Changing an Antibody Fv Against a DUF4189 Domain Protein

The target is a DUF4189 domain-containing protein from an unclassified cyanobacterium, and the binder is an antibody Fv, a heavy and a light variable domain. Every structure and every binding effect described here was computed by a structure prediction model, not measured in a laboratory.

Target sequence: MKFAMQTTKLWLASLGLMATATAVRAEPPGVFYSWRATNTDVPQCITQAEEALMAQNLTAIQADATSVAGRSEDITAVFICLDNAVSTPASTTVMIIVAGTDDEQTVAMREALKTSF
Starting binder sequence: VH: QVQLQQSGAELVKPGASVKLSCTPSGFSISRVAIQWVKQRPEQGLEWIGRIFARFDDIKYDPKFQGKATITADTSSNTAYLQLSSLTSEDTAVYYCASPAPGGKNNYIFDYWGQGTTVTVSS VL: DIEMTQSPSSLGVSVGEKVTMSCKSSQNLLDDDNGDNFLAWYQQKPGQSPKLLIYWASTRASGVPDRFTGTGSGTDFTLTISSVKAEDLAVYYCQQFFYLPVTFGAGTKLELK

Structure prediction before any mutation:
């Protein structure tokens, strides 16, 4: 008994299979920060930080009592609201930390967040 | 239209406790720090403390620690002030107060409730 | 605690007069980093709740007439009513909110003659 495999149609293989993928080495993200004193208290600092992240179209916004974080495809930004509440001013120091894959874009985001705060 | 609606007057005996309420209309208590202020006629205004209900973050004037307990229930949009071990010194009008949402600092009191009179009979 | 001293304790005036009242803090309320004075003024009419008049020492709250002016910096602050109206009968309180606990002055009572 002969077993024969037969294909009745020839499909031309695409020459596109010759494309080589070059592995791109991931660079560590750039991290840029600034800080300043503000006339907010901590609850208001948190509120303003959330509004600033939303104004810059950052999403996945997460907050706790002292910080707010947001993300885009290429950027993570964090606000930290520091107070000195015991016998010291009811004002805050806000720190803005932005991490991203493109240094120019990341620095531009830090400056935009400083302005929208 | 913003109002801070407070609970009604209380007539209580020494040694008892009382729980006062404050319910904002027009915004959530999670957006601001709700403040409590005591007023006696001869003593003026005394800040008791405040709550940022979103994170259960509470601060007191030290002289009210042990006397006052500030809480909130975000599901009913209501903040509370409980006063314990009442004495004649606790006879006062108690206000809740709040910044405007989006204000610069929560210790600027844009809105005030109507006040709740607590009378401790001796 | 920060002591807030208001003077005078009471003041009798006629309609149309200019009124000044003083608020002094035991500590500096000027934030050197921001240039803000952490001081507010409140008006309390008889039988009513307090009403915000002035914040940051000199900024009028929404709906407050421009006859009300806050001035001063650091430890010395003044509330001025440029031309008193009958409706201005009240007690006026200053508030510091730079240091916790928040503290108020004892008030200045404005009475019409």
């Amino acid at each position: 008994m002969k077993f024969a495999m037969q294909t009745t149609k020839l499909w031309l293989a695409s020459l596109g299979l010759m494309a080589t993928a070059t592995a791109v080495r991931a660079e560590p993200p750039g991290v840029f920060y600034s800080w300043r004193a503000t006339n907010t208290d901590v609850p208001q600092c948190i509120t303003q930080a959330e509004e600033a992240l939303m104004a810059q179209n950052l999403t996945a916004i997460q907050a706790d009592a002292t910080s707010v974080a947001g993300r885009s495809e290429d950027i993570t930004a964090v606000f930290i609201c520091l107070d000195n509440a015991v016998s010291t001013p009811a004002s805050t120091t806000v720190m803005i930390i932005v991490a991203g894959t493109d240094d120019e874009q990341t620095v531009a985001m830090r400056e935009a967040l400083k302005t929208s705060f | 239209q913003v109002q801070l609606q407070q609970s009604g007057a209380e007539l209580v005996k020494p040694g008892a406790s009382v729980k006062l309420s404050c319910t904002p209309s027009g915004f959530s208590i999670s957006r601001v720090a709700i403040q409590w202020v005591k007023q006696r006629p001869e003593q003026g205004l005394e800040w008791i403390g405040r709550i940022f209900a979103r994170f259960d973050d509470i601060k007191y004037d030290p002289k009210f620690q042990g006397k006052a307990t500030i809480t909130a229930d975000t599901s009913s949009n209501t903040a509370y002030l409980q006063l314990s071990s009442l004495t004649s010194e606790d006879t006062a009008v108690y206000y809740c107060a709040s910044p405007a949402p989006g204000g610069k600092n929560n210790y600027i009191f844009d809105y005030w409730g109507q006040g709740t009179t607590v009378t401790v009979s001796s | 605690d920060i002591e807030m001293t208001q003077s005078p304790s009471s003041l009798g005036v006629s309609v149309g007069e200019k009124v000044t009242m003083s608020c002094k803090s035991s500590q500096n309320l000027l934030d050197d980093d921001n240039g803000d004075n952490f001081l507010a003024w409140y008006q309390q009419k008889p039988g009513q709740s307090p009403k915000l008049l002035i914040y940051w020492a000199s900024t009028r709250a929404s709906g407050v007439p421009d006859r009300f002016t806050g001035t001063g910096s650091g430890t010395d602050f003044t509330l001025t009513i440029s031309s008193v109206k009958a409706e201005d009968l009240a007690v006026y309180y200053c508030q510091q909110f730079f240091y916790l606990p928040v503290t108020f002055g004892a008030g200045t009572k404005l009475e019409l003659k």

Binder residues carry the prefix H: (heavy chain) or L: (light chain), and target residues are named as the target's. Numbers simply count along each chain, so they differ from standard antibody numbering.

In the starting design, both chains met the target. In CDR-H2, H:F52 packed on the target's P43, H:R54 formed a salt bridge with its E50, and H:F55 packed on A63, D64 and A65. In CDR-H3, H:N105 and H:N106 hydrogen-bonded around the target's N39 and D41, H:G103 made a backbone hydrogen bond to its Q44, and H:Y107 packed on D41 and A90. The light chain covered the neighboring stretch: L:D33, L:N34, L:D36 and L:F38 from CDR-L1 touched the target between A37 and S91, L:W56 from CDR-L2 packed on N39, and L:Y99 from CDR-L3 packed on S87 and T88. Each candidate below was made from the best design so far and compared with it.

1. The first candidate joined H:R54Q + H:P99G + H:N106P, and it was predicted to diminish binding sharply, so the starting design stayed in place. H:R54 had bridged the target's E50, and H:N106 had bonded to D41 through both backbone and side chain; H:P99 had no steady contact. Glutamine has no charge and proline no polar side chain, which may have cost both anchors, though the three mutations cannot be separated. The model gave no trustworthy placement for the new side chains.

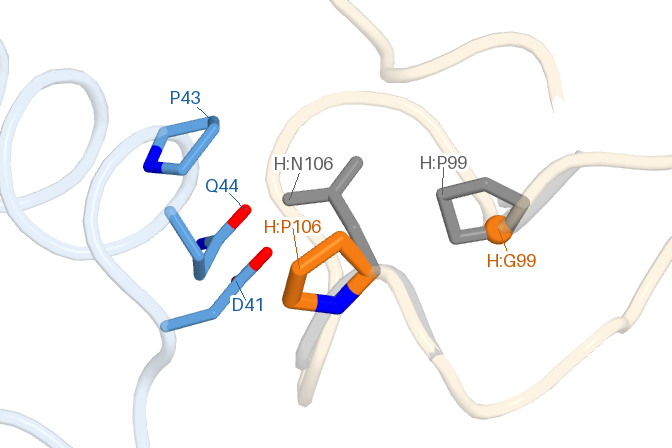
H:N106P and H:P99G near the target's D41, P43 and Q44, with old side chains gray, new ones orange and target residues blue. These views use one predicted model apiece and draw its polar contacts as dashes; the text counts only contacts that most of the models share.

2. Next came H:N105R + L:W56Q + L:F97Y. Predicted affinity was far lower, and none of the three was kept. H:N105, in CDR-H3, had hydrogen-bonded to the backbone of the target's N39 and packed on D41, while L:W56 packed on N39 and L:F97 made only slight contact with A90. One possible reason is that glutamine could not replace the broad aromatic surface of L:W56, but the trial does not show which mutation did the harm, and the new contacts could not be read reliably.

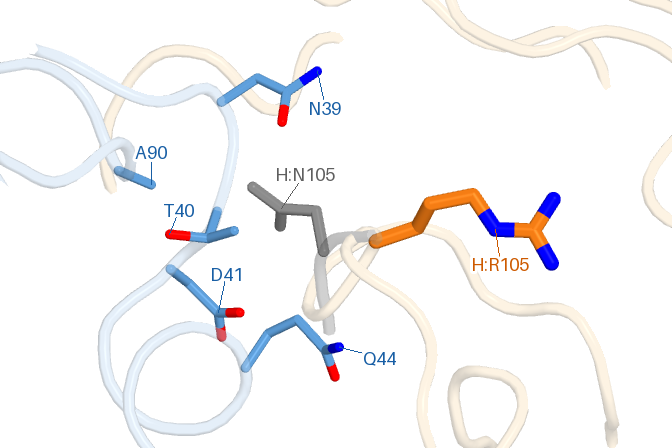
H:N105R beside the target's N39, T40, D41, Q44 and A90.

3. H:R54Y was tested alone, and predicted binding was greatly reduced; the best design so far did not change. This CDR-H2 position had supplied the salt bridge to the target's E50. Tyrosine is large and can hydrogen-bond, but it carries no positive charge, which probably explains the loss. Its own pose remained uncertain.

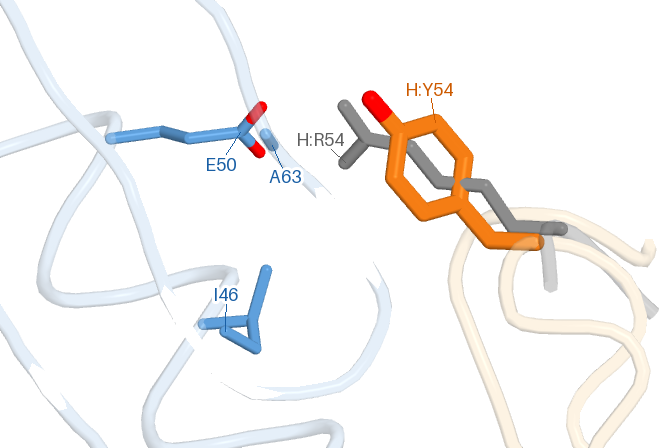
H:R54Y facing the target's I46, E50 and A63.

4. H:R54S put a small polar side chain at the same position. It, too, was predicted to diminish binding by a wide margin, and arginine stayed. Serine is neutral and much shorter than arginine, so the likely cause is again the lost charge pairing with the target's E50. No dependable contacts were predicted for the serine.

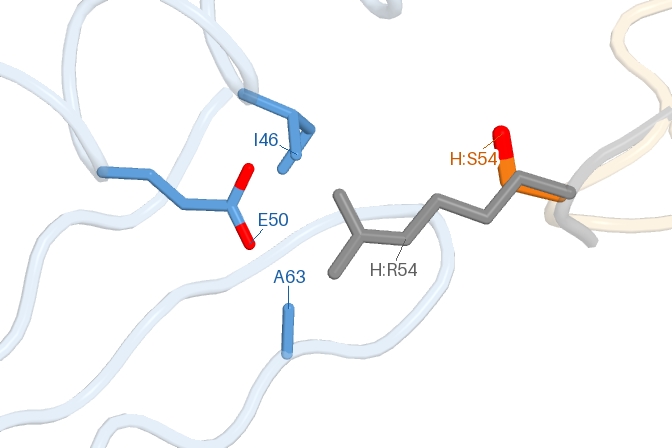
H:R54S facing the target's I46, E50 and A63.

5. The candidate H:F55N + H:K59Y + H:K104T had lower predicted affinity, a plain loss rather than a drastic one, and was set aside. H:F55 had packed on the target's A63, D64 and A65. H:K59 had no steady contact, and H:K104 only grazed the surface around N39 to Q48. Swapping a greasy aromatic ring for polar asparagine may have weakened the packing, but the other two mutations could have contributed, and the new arrangement was unclear.

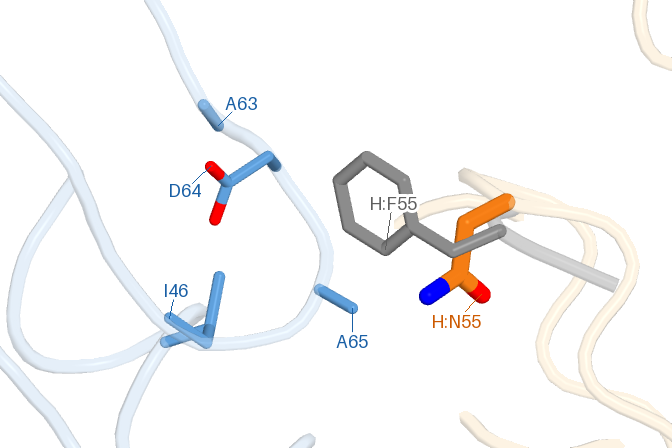
H:F55N near the target's I46, A63, D64 and A65.

6. With H:R50K + H:R54Y + L:Y99I, predicted binding was reduced, again plainly, and the best design so far was unchanged. H:R50 had made only light contact with the target's P43, H:R54 had bridged E50, and L:Y99 had packed on S87 and T88. Since H:R54Y had already failed by itself, the missing charge is a reasonable suspect; the trial says little about the other two. None of the new side chains was placed with confidence.

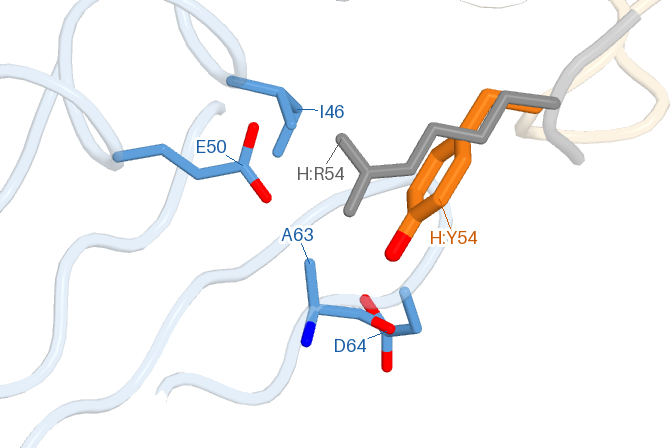
H:R54Y near the target's I46, E50, A63 and D64.

7. H:F52L, a single mutation in CDR-H2, was predicted to diminish binding strongly, so phenylalanine was retained. H:F52 had packed on the target's P43. Leucine is also hydrophobic, but it is smaller and has no aromatic ring, so it may have covered the proline less well. The model could not settle where the leucine would rest.

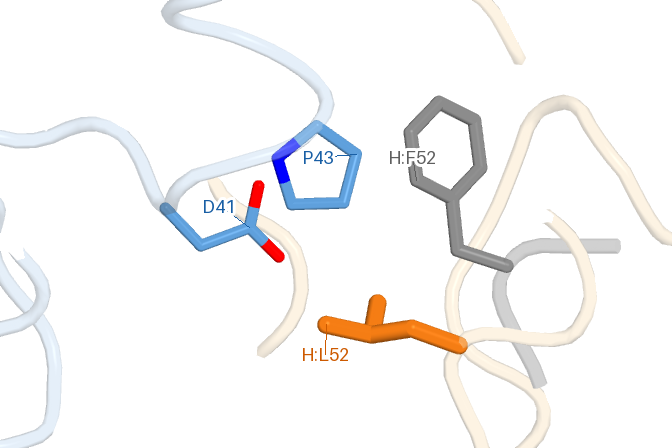
H:F52L near the target's D41 and P43.

8. L:Y99V, in CDR-L3, was predicted to boost binding, and it was carried forward as the new best design so far. The tyrosine had packed on the target's S87 and T88; the smaller valine only skimmed S87 and P89. Contacts therefore became fewer while the prediction improved, and they do not explain the gain.

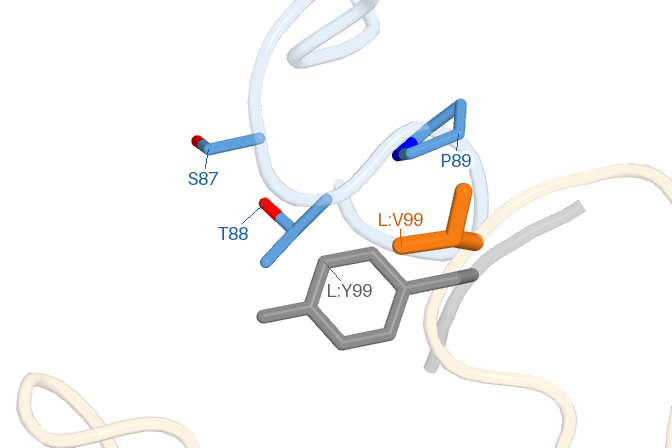
L:Y99V near the target's S87, T88 and P89.

9. On that new background, L:L100Y changed the next residue along CDR-L3. Predicted affinity was much lower, and leucine stayed. L:L100 had packed on the target's P89. Tyrosine is bulkier and more polar, so it may have suited this hydrophobic contact poorly, although its pose was not resolved.

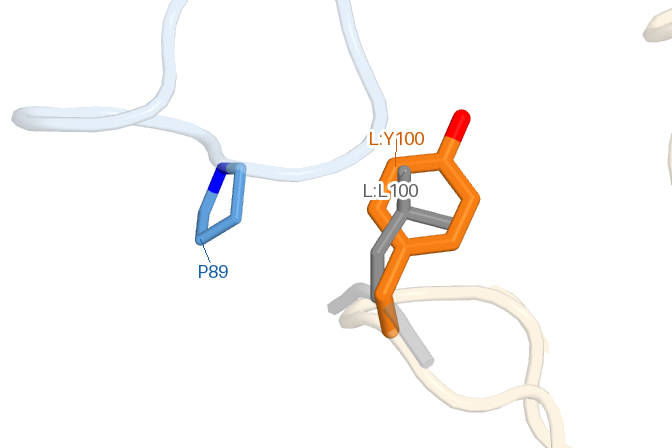
L:L100Y near the target's P89.

10. L:F38L, made alone in CDR-L1, left predicted binding greatly reduced, and it was not adopted. L:F38 had packed on the target's N39 and S91. Leucine offers less surface than phenylalanine, which may have mattered in this pose. Its new contacts could not be trusted.

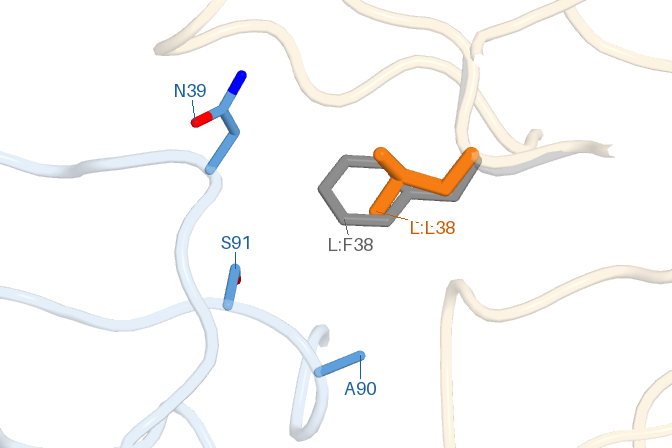
L:F38L near the target's N39, A90 and S91.

11. H:N105D + H:Y107T + L:D33W was predicted to diminish binding severely, and the L:Y99V design remained the best. H:N105 had hydrogen-bonded to the backbone of the target's N39 and A90 while packing on D41, H:Y107 had packed on D41 and A90, and L:D33 had packed on A37. Aspartate at 105 would put a negative charge close to the target's own D41, a plausible source of repulsion. Still, the mutations came together, and no reliable pose emerged.

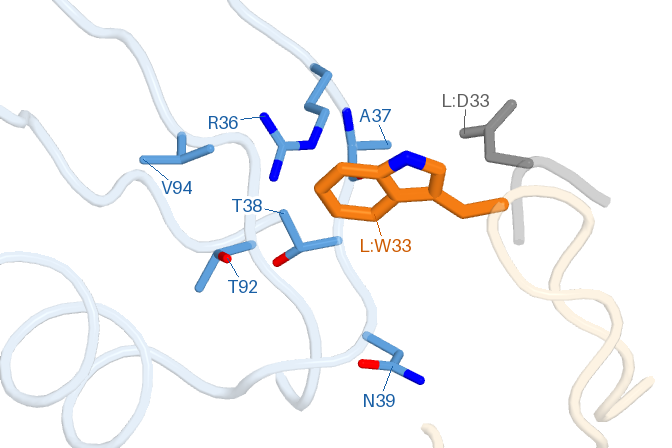
L:D33W near the target's R36, A37, T38, N39, T92 and V94.

12. H:N105W tested that CDR-H3 position by itself. Predicted affinity fell heavily, and asparagine was kept. It had reached the backbone of the target's N39 and A90 and packed on D41. Tryptophan is far larger than asparagine and probably did not fit the same space, though the model gave no firm placement for it.

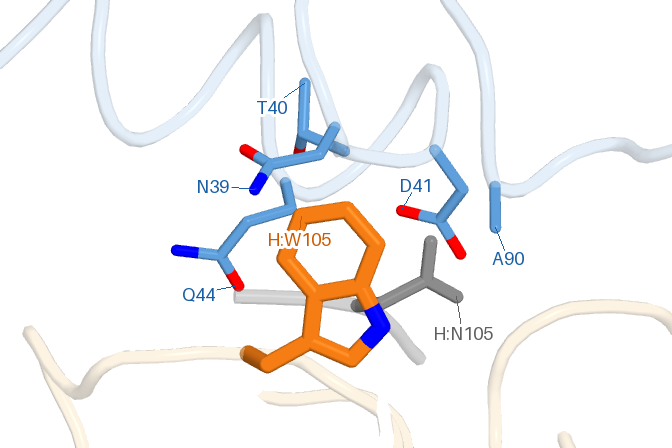
H:N105W near the target's N39, T40, D41, Q44 and A90.

13. H:F55M, again a single mutation, was predicted to diminish binding by a large amount and was dropped. H:F55 had packed on the target's A63, D64 and A65. Methionine is hydrophobic but not aromatic, so the loss may reflect the missing ring. Where the methionine would sit was left open.

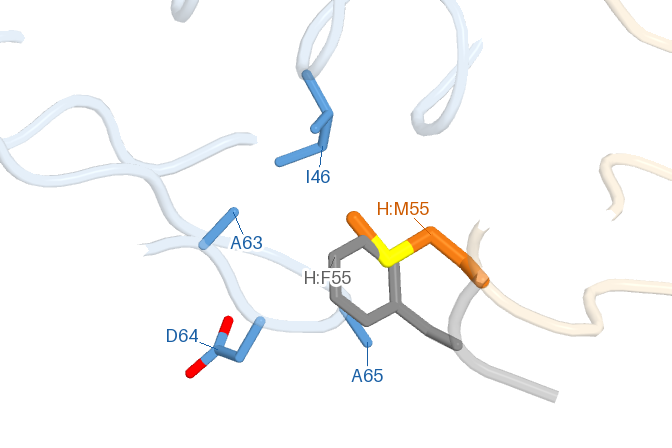
H:F55M near the target's I46, A63, D64 and A65.

14. The candidate H:N106E + L:D33T + L:F38L was predicted to boost binding, and all three mutations entered the best design so far. H:E106 packed on the target's T40, D41 and Q44 and its side chain hydrogen-bonded to the backbone of D41, despite having the same charge as that aspartate. L:T33 still packed on A37, and L:L38 on N39 and P89. The whole pose also shifted: H:F55 left A63, D64 and A65, while H:R31 bridged E51, H:R50 bridged D41 and H:F52 reached Q44. The new salt bridges may account for the gain, but no single mutation can be credited.

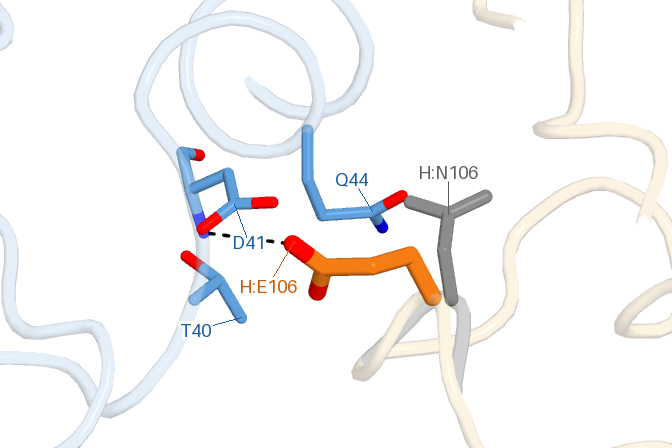
H:N106E near the target's T40, D41 and Q44, with the old binder laid onto the new pose.

15. H:Y107R, alone in CDR-H3, improved predicted binding again and became part of the best design so far. In the shifted pose, H:Y107 had hydrogen-bonded to the target's D41; H:R107 formed a salt bridge with it instead. Pairing opposite charges is the likely reason for the gain.

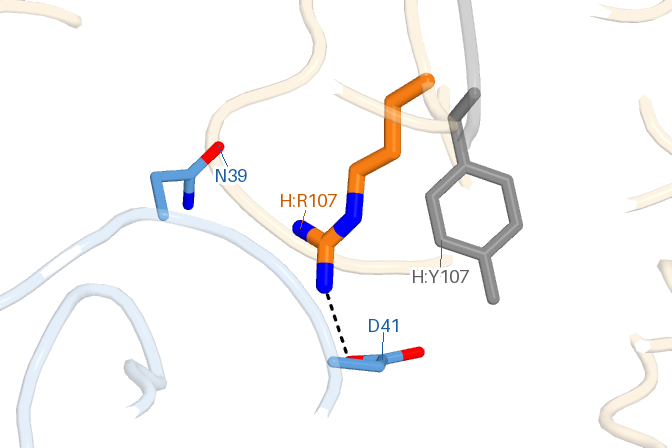
H:Y107R near the target's N39 and D41.

The best design overall therefore carried L:Y99V, H:N106E, L:D33T, L:F38L and H:Y107R, and its predicted affinity was far higher than that of the starting design.

Final binder sequence: VH: QVQLQQSGAELVKPGASVKLSCTPSGFSISRVAIQWVKQRPEQGLEWIGRIFARFDDIKYDPKFQGKATITADTSSNTAYLQLSSLTSEDTAVYYCASPAPGGKNERIFDYWGQGTTVTVSS VL: DIEMTQSPSSLGVSVGEKVTMSCKSSQNLLDDTNGDNLLAWYQQKPGQSPKLLIYWASTRASGVPDRFTGTGSGTDFTLTISSVKAEDLAVYYCQQFFVLPVTFGAGTKLELK

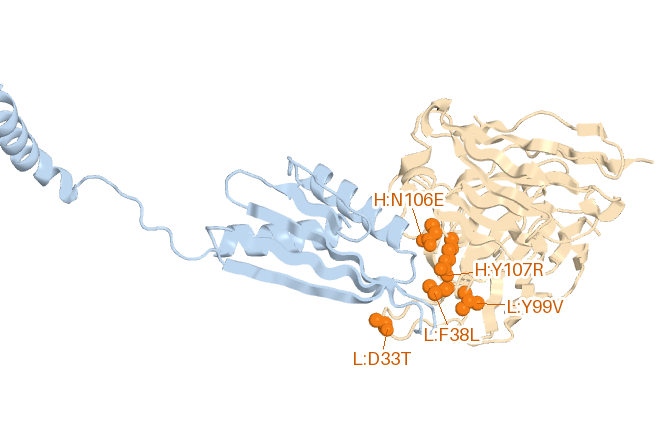
The whole final complex, with the target pale blue, the binder pale orange, and the side chains that differ from the start shown as orange spheres.

What this target wants from a binder, as far as the predictions go, is first of all positive charge. In the final model, H:R54 paired with the target's E50, H:R31 with E51, and H:R50, H:K59 and H:R107 with D41. The case is strongest at H:R54, where tyrosine and serine each failed alone, and at H:R107, which gained alone. The predictions also favor aromatic side chains at H:F52 and H:F55, which lay over the target's P43, with Q44 and I46 alongside; leucine at the first and methionine at the second each cost much predicted affinity.

At H:N105, a compact, neutral, polar side chain looks best suited to the target's N39. Tryptophan failed there alone, while arginine and aspartate failed only in combinations. On the light chain, the predictions favor leucine over tyrosine at L:100 and valine over tyrosine at L:99, the latter without a clear contact-based reason.

Some lessons stay conditional. L:F38L lost alone but was part of a gain once the pose shifted, and H:N106E was never tested apart from its partners, so its negative charge near the target's D41 is no general recipe. The predictions advise against giving up the charge at H:54, trimming the aromatic rings of CDR-H2, or crowding H:105.